Designing a minibinder against an SGNH hydrolase-type esterase domain

The target is an SGNH hydrolase-type esterase domain-containing protein from the NPAAA clade.

Target sequence: MVGPVRPQFVLFGSSIVQLSFSLQGWGAILAHLYARKADIILRGYSGWNSRRAVQVLDEIFPKNATEQPELIIVYFGGNDSLLPHPSGLGQHVPLQEYIENMRKIAIHLKSLSKKTRLIFLGAPPVNEAQIYGTSVLQGQRLRNNESCRIYSEACLELCREMNIMAIDLWLCTPEKG

Starting binder sequence: SDELQKRYRKSLDKVIEMIKKGESKKKVSKAVKELMKEVDKEEDPDDDESVIMRVIRNSYIANFVAQQYPPN

All structures and changes in binding described here are computational predictions, not experimental observations.

The first design carries D40E, and it ranks better than the starting binder. Position 40 lies in the binder's second helix, where neither Asp nor Glu makes steady contact with the target. Glu generally suits helices better, which may help, but the contacts do not explain the gain. This design becomes the template, the best so far, on which further changes are made.

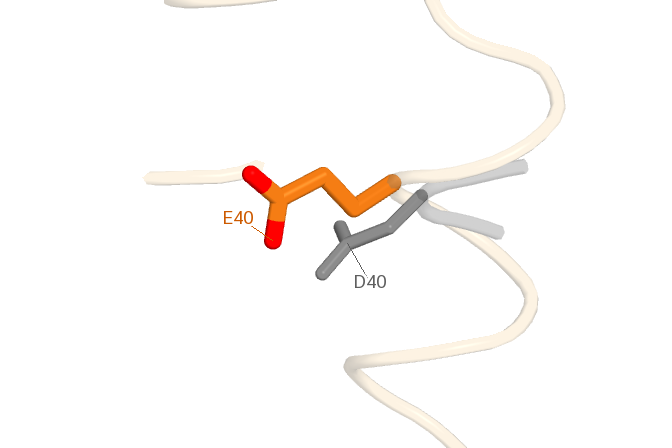
D40E, with no target residue near enough to draw; close-ups show old side chains in gray, new ones in orange and target residues in blue. Here and below, any dashes link polar atoms that lie close in one sampled model; the discussion ignores those that don't recur across predictions.

Combining K10R in the first helix with P45W in a loop is predicted to be damaging. Position 10 has no lasting target contact either way. Pro45 grazes the target's Lys37, while Trp45 finds no steady partner. Losing a rigid proline may loosen the loop, though the two changes cannot be judged separately.

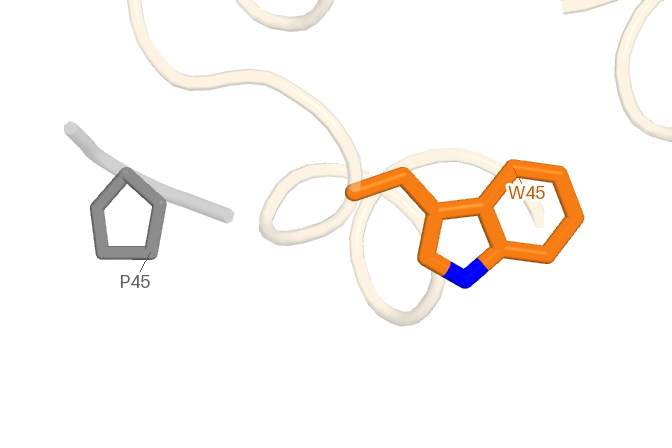
P45W, with the old binder overlaid on the new pose and no target residue within drawing range.

With Q67D, in the third helix, predicted affinity is much lower. Gln67 only brushes the target's Asn127 and Gln130. Asp67 forms a backbone hydrogen bond with Asn127, but the binder's Ile56 loses contact with the target's Leu169. A polar bond at the edge may be poor compensation for nonpolar packing further in.

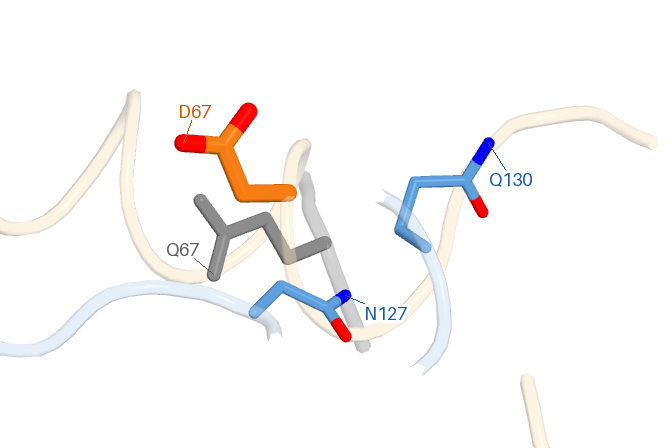
Q67D beside the target's Asn127 and Gln130.

The design with E49N and Q67H ranks far worse. Asn49, in the third helix, keeps the contact Glu49 has with the target's Met165 and adds a hydrogen bond to Arg117. His67 rests against the target's Asn127 and hydrogen-bonds to it. These added contacts leave the loss unexplained, and the template is kept.

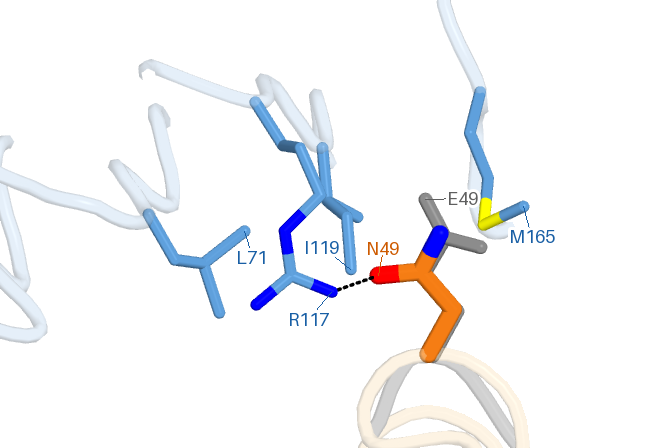
E49N with the target's Leu71, Arg117, Ile119 and Met165.

Q5Y and M36F together are predicted to be advantageous. The positions lie in the first and second helices, and neither touches the target steadily before or after. Elsewhere, the binder's Ile61 gains contact with the target's Leu171, so the aromatic rings may act indirectly, by adjusting how the helices sit. Neither can be credited alone, and both enter the template.

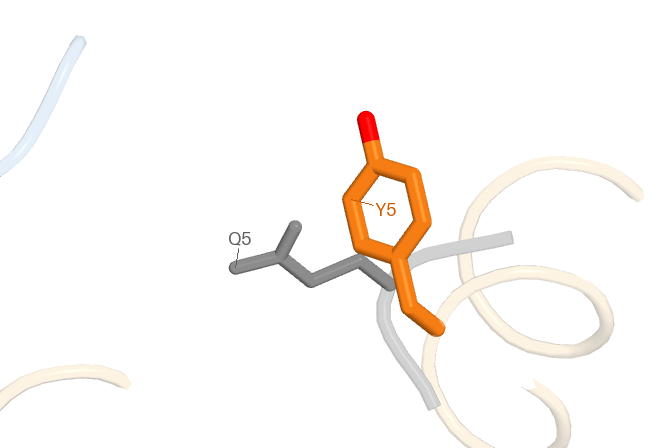
Q5Y, with the old binder superposed on the new pose and no target residue close enough to show.

I52M ranks far worse. In the template, Ile52 reaches from the third helix into a hydrophobic patch formed by the target's Leu30, Leu71, Ile73 and Ile119. With Met there, the binder cannot be placed reliably at all. Met is also nonpolar, so the patch probably needs the compact, branched shape of Ile as well as its hydrophobicity.

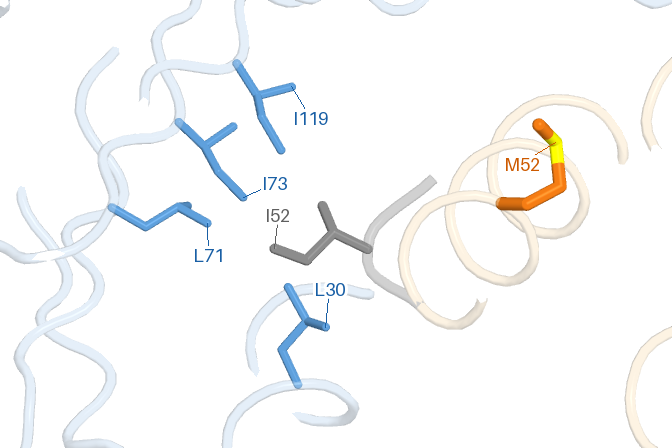
I52M, overlaid on the earlier design's pose, among the target's Leu30, Leu71, Ile73 and Ile119.

The change I61V is predicted to be tolerated, ranking about level with the template. Ile61, in the third helix, lies against the target's Leu171, whereas the shorter Val only grazes Cys172. Meanwhile, the binder's Leu12 gains contact with Cys172 and its Gln67 hydrogen-bonds to Asn127. These gains may offset the loss, and the template retains Ile61.

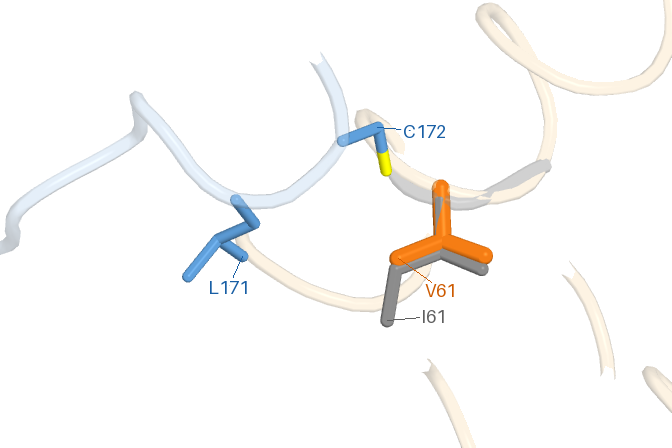
I61V near the target's Leu171 and Cys172.

Pairing R57W with Y60V, both in the third helix, leaves predicted affinity about the same. Arg57 contacts the target's Leu171; Trp57 covers Ile167 as well and hydrogen-bonds to the backbone of Asp168. Val60 keeps the contact of Tyr60 with Leu169 but gives up Pro124. The binder's Tyr5 also reaches Leu171, and its Arg9 bonds to the backbone of Thr173. Gains and losses may cancel, and neither change is carried forward.

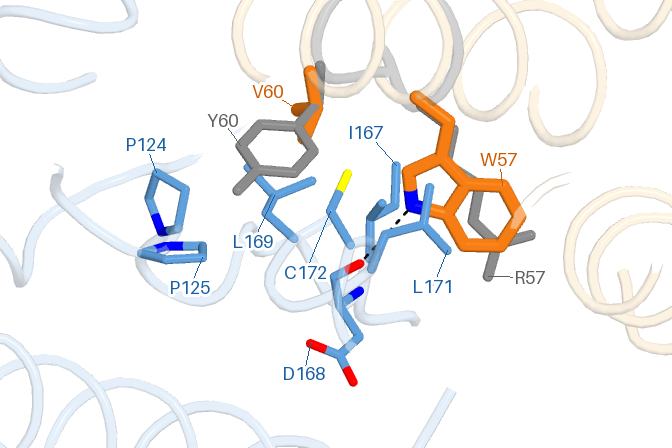
R57W and Y60V with the target's Pro124, Pro125, Ile167, Asp168, Leu169, Leu171 and Cys172.

E49I with I61L is predicted to be severely damaging. In the current template, Glu49 forms a salt bridge with the target's Arg117. Ile49 lies against Arg117, Ile119 and Met165 but has no charge to offer. Leu61 leaves the target's Leu171 and just skims Cys172, and the binder's Arg57 loses Leu171 too. Either the missing salt bridge or the thinner cover over Leu171 could be responsible.

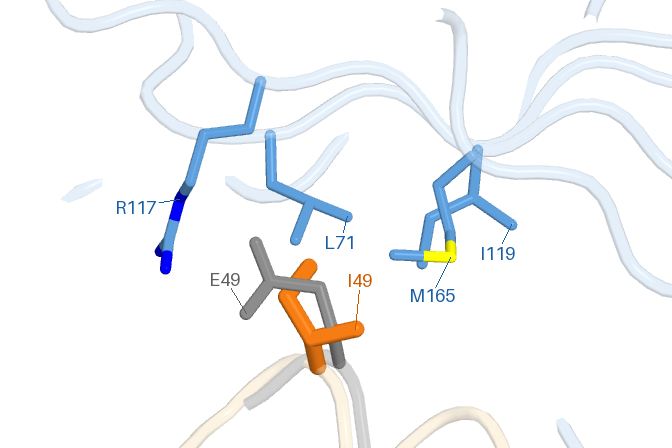
E49I beside the target's Leu71, Arg117, Ile119 and Met165.

Predicted affinity is far lower for R9F. From the first helix, Arg9 donates a hydrogen bond to the backbone of the target's Leu171. The Phe side chain cannot do this, and the variant has no dependable binding pose. A flexible hydrogen-bond donor seems to matter here for holding the target's loop.

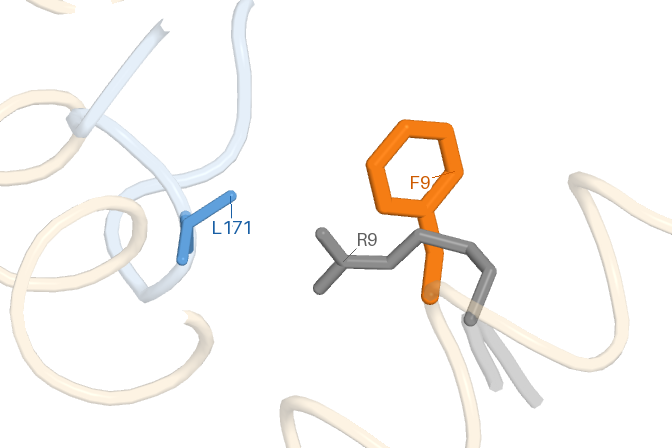
R9F, superposed on the earlier design's pose, with the target's Leu171.

The combination of E49K and I52V ranks far worse. The binder adopts a different pose, in which neither position holds a steady contact. Lys49 puts a positive charge where Glu paired with the target's Arg117, and Val52 offers less bulk to the patch around Leu30 and Ile73. Both are plausible causes, and this design does not separate them.

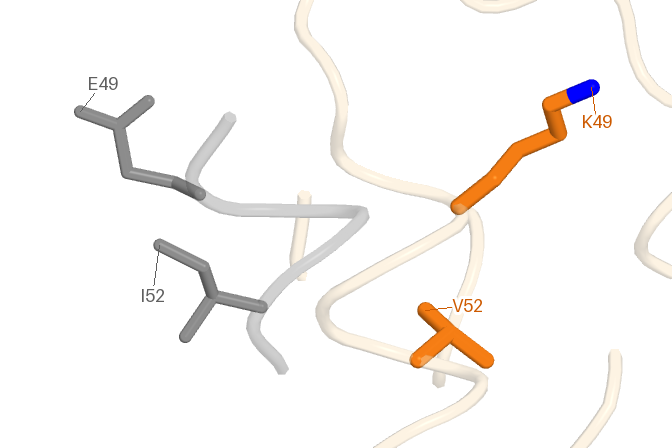
I52V and E49K, with the old binder overlaid on the new pose and no target residue near enough to draw.

On its own, Y60V is predicted to be strongly damaging. Tyr60 spans the target's Pro124 and Leu169, whereas Val60 makes only a glancing contact with Ile167, in a different pose. The same change is tolerated alongside R57W, which suggests that Trp57 compensates there for the missing ring. The effect of a change can depend on its neighbours.

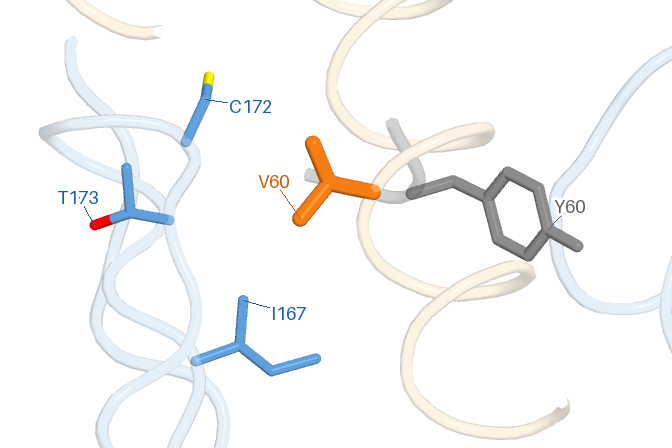
Y60V, with the old binder overlaid on the new pose, near the target's Ile167, Cys172 and Thr173.

S50E and F64A, both in the third helix, give much lower predicted affinity. Position 50 stays clear of the target, while Ala64 loses the contact Phe makes with the target's Cys172. The binder's Pro45 gains contacts with Tyr34 and Lys37, but its Arg9 loses the bond to Leu171 and its Val51 leaves Tyr34. Removing the ring is the more obvious suspect, although it is not tested alone.

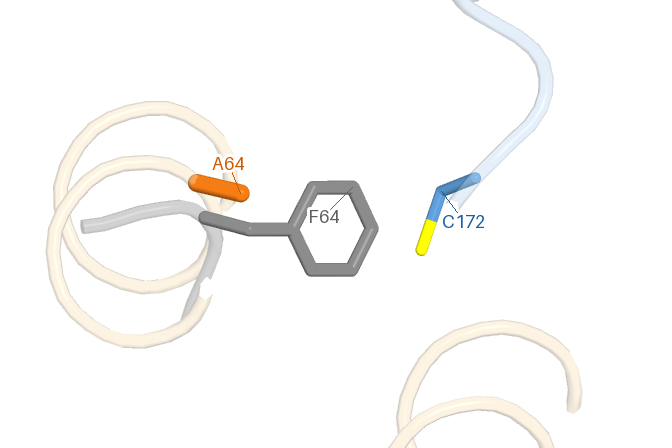
F64A beside the target's Cys172.

The design carrying E49D and F64H ranks far worse. Asp49 keeps the salt bridge to the target's Arg117 and the contact with Met165, and His64 still meets Cys172. However, the binder's Asp48 loses both its own salt bridge to Arg117 and its contact with Phe9, and Val51 loses Tyr34. The shorter acid or the more polar ring may disturb the seating of the helix, even with local contacts preserved.

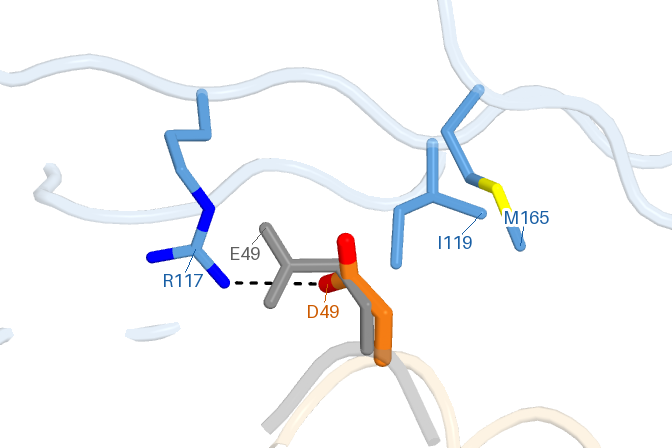
E49D with the target's Arg117, Ile119 and Met165.

For V51E with V55A, in the third helix, the prediction is a steep fall in affinity. Glu51 still lies against the target's Tyr34, but brings charge to an aromatic surface. Ala55 keeps Ile29 and Leu30 yet no longer reaches Trp26. The pose shifts: the binder's Arg9 and Leu12 trade Leu171 for Pro174, Ile16 leaves Cys172, and Tyr5 picks up Leu171. The valines probably help seat the binder, though their separate roles are unresolved.

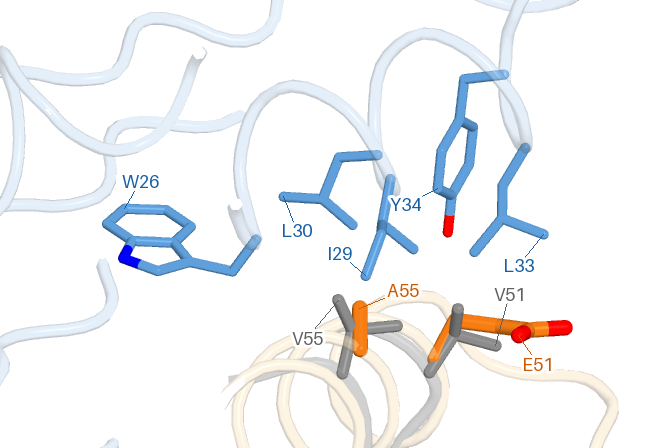
V55A and V51E against the target's Trp26, Ile29, Leu30, Leu33 and Tyr34.

R9K with R57Y ranks better. Lys9 preserves the hydrogen bond to the backbone of the target's Leu171 and also rests against that residue. Tyr57 extends the Leu171 contact of Arg57 to Ile167 and Leu169, and bonds to the backbone of Asp168. The binder's Tyr5 now meets Asp168 and Leu171 and bonds to the backbone of Trp170. In exchange, Ile16 loses the target's Cys172, Tyr60 loses Leu169 and Ile61 loses Leu171. Tyrosine seems well suited to a loop offering both nonpolar side chains and backbone partners, but the credit belongs to the pair. Both changes enter the template.

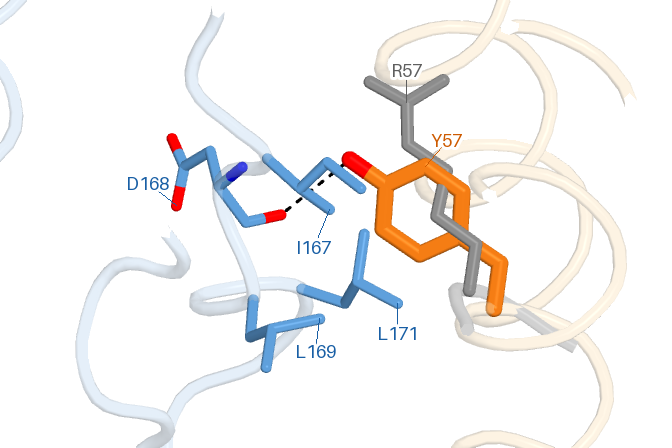
R57Y with the target's Ile167, Asp168, Leu169 and Leu171.

E49Q together with I56A is predicted to be highly damaging. Gln49 lacks the charge that pairs with the target's Arg117, and Ala56 lacks the bulk that Ile sets against Trp26 and Leu121. The binder takes another pose, with Gln49 brushing Pro174 and Glu175, and Ala56 brushing Leu171. Either loss could unseat the third helix.

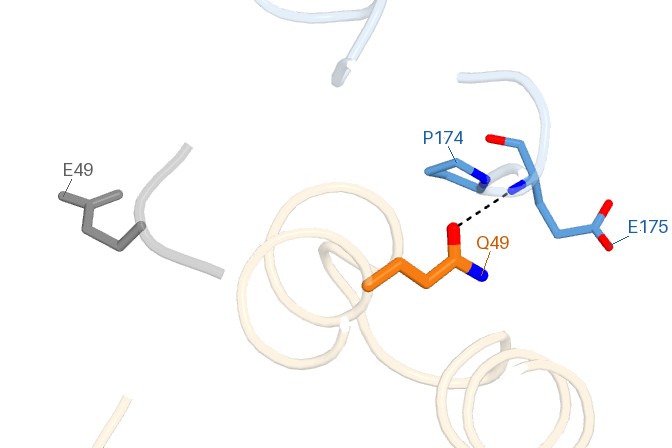
E49Q, with the old binder superposed on the new pose, near the target's Pro174 and Glu175.

With Y5I and Y60P, predicted affinity is far lower. Ile5 keeps none of the tyrosine's contacts with the target's Asp168, Trp170 and Leu171, and Pro60 loses the contact Tyr60 now has with Leu171. The pose changes as well. Proline tends to break helices, which may compound the removal of the rings, but the effects cannot be told apart.

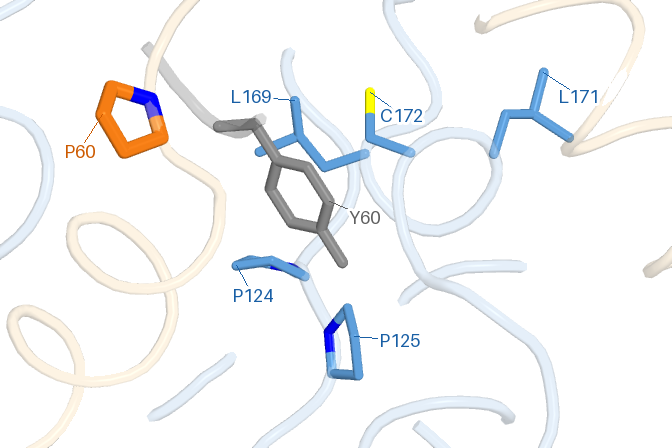
Y60P with the target's Pro124, Pro125, Leu169, Leu171 and Cys172.

The best design overall is the template carrying Q5Y, R9K, M36F, D40E and R57Y. It ranks far better than the starting binder, and its interface is predicted with confidence.

Final binder sequence: SDELYKRYKKSLDKVIEMIKKGESKKKVSKAVKELFKEVEKEEDPDDDESVIMRVIYNSYIANFVAQQYPPN

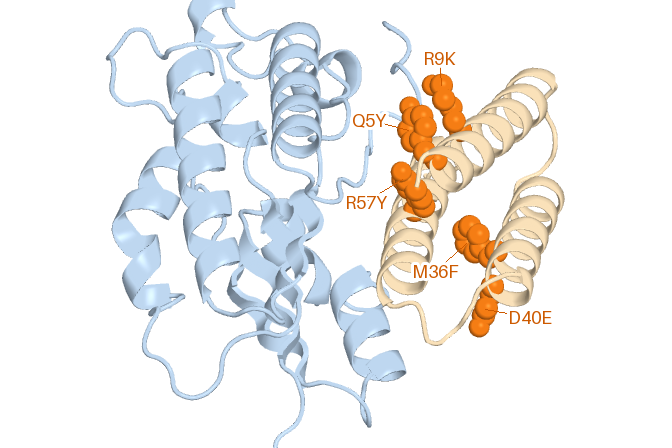
The final complex, with the target in pale blue, the binder in pale orange and side chains that differ from the start as orange spheres.

The predictions favor a binder whose third helix fills the target's hydrophobic surface with well-fitted side chains. Ile52 sits among the target's Leu30, Leu71, Ile73 and Ile119, and even Met is a poor substitute. The binder's Val51 covers Tyr34, Val55 and Ile56 flank Trp26, and Met53 meets Met165 and Ile167, although Met53 is never varied. Beside this core, the binder's Asp48 and Glu49 pair with the target's Arg117. Every design that replaces Glu49 ranks far worse, though always with a second change present.

Along the target's loop from Ile167 to Cys172, the predictions favor aromatic side chains and hydrogen bonds to the backbone. The binder's Tyr5 and Tyr57 supply both, Tyr60 and Phe64 add ring contacts, and position 9 suits a flexible donor such as Lys or Arg. The predictions disfavor Phe at position 9, shrinking Tyr60 without compensation nearby, and Asp at position 67, and they give reason for caution about trimming the nonpolar core or adding charge to it.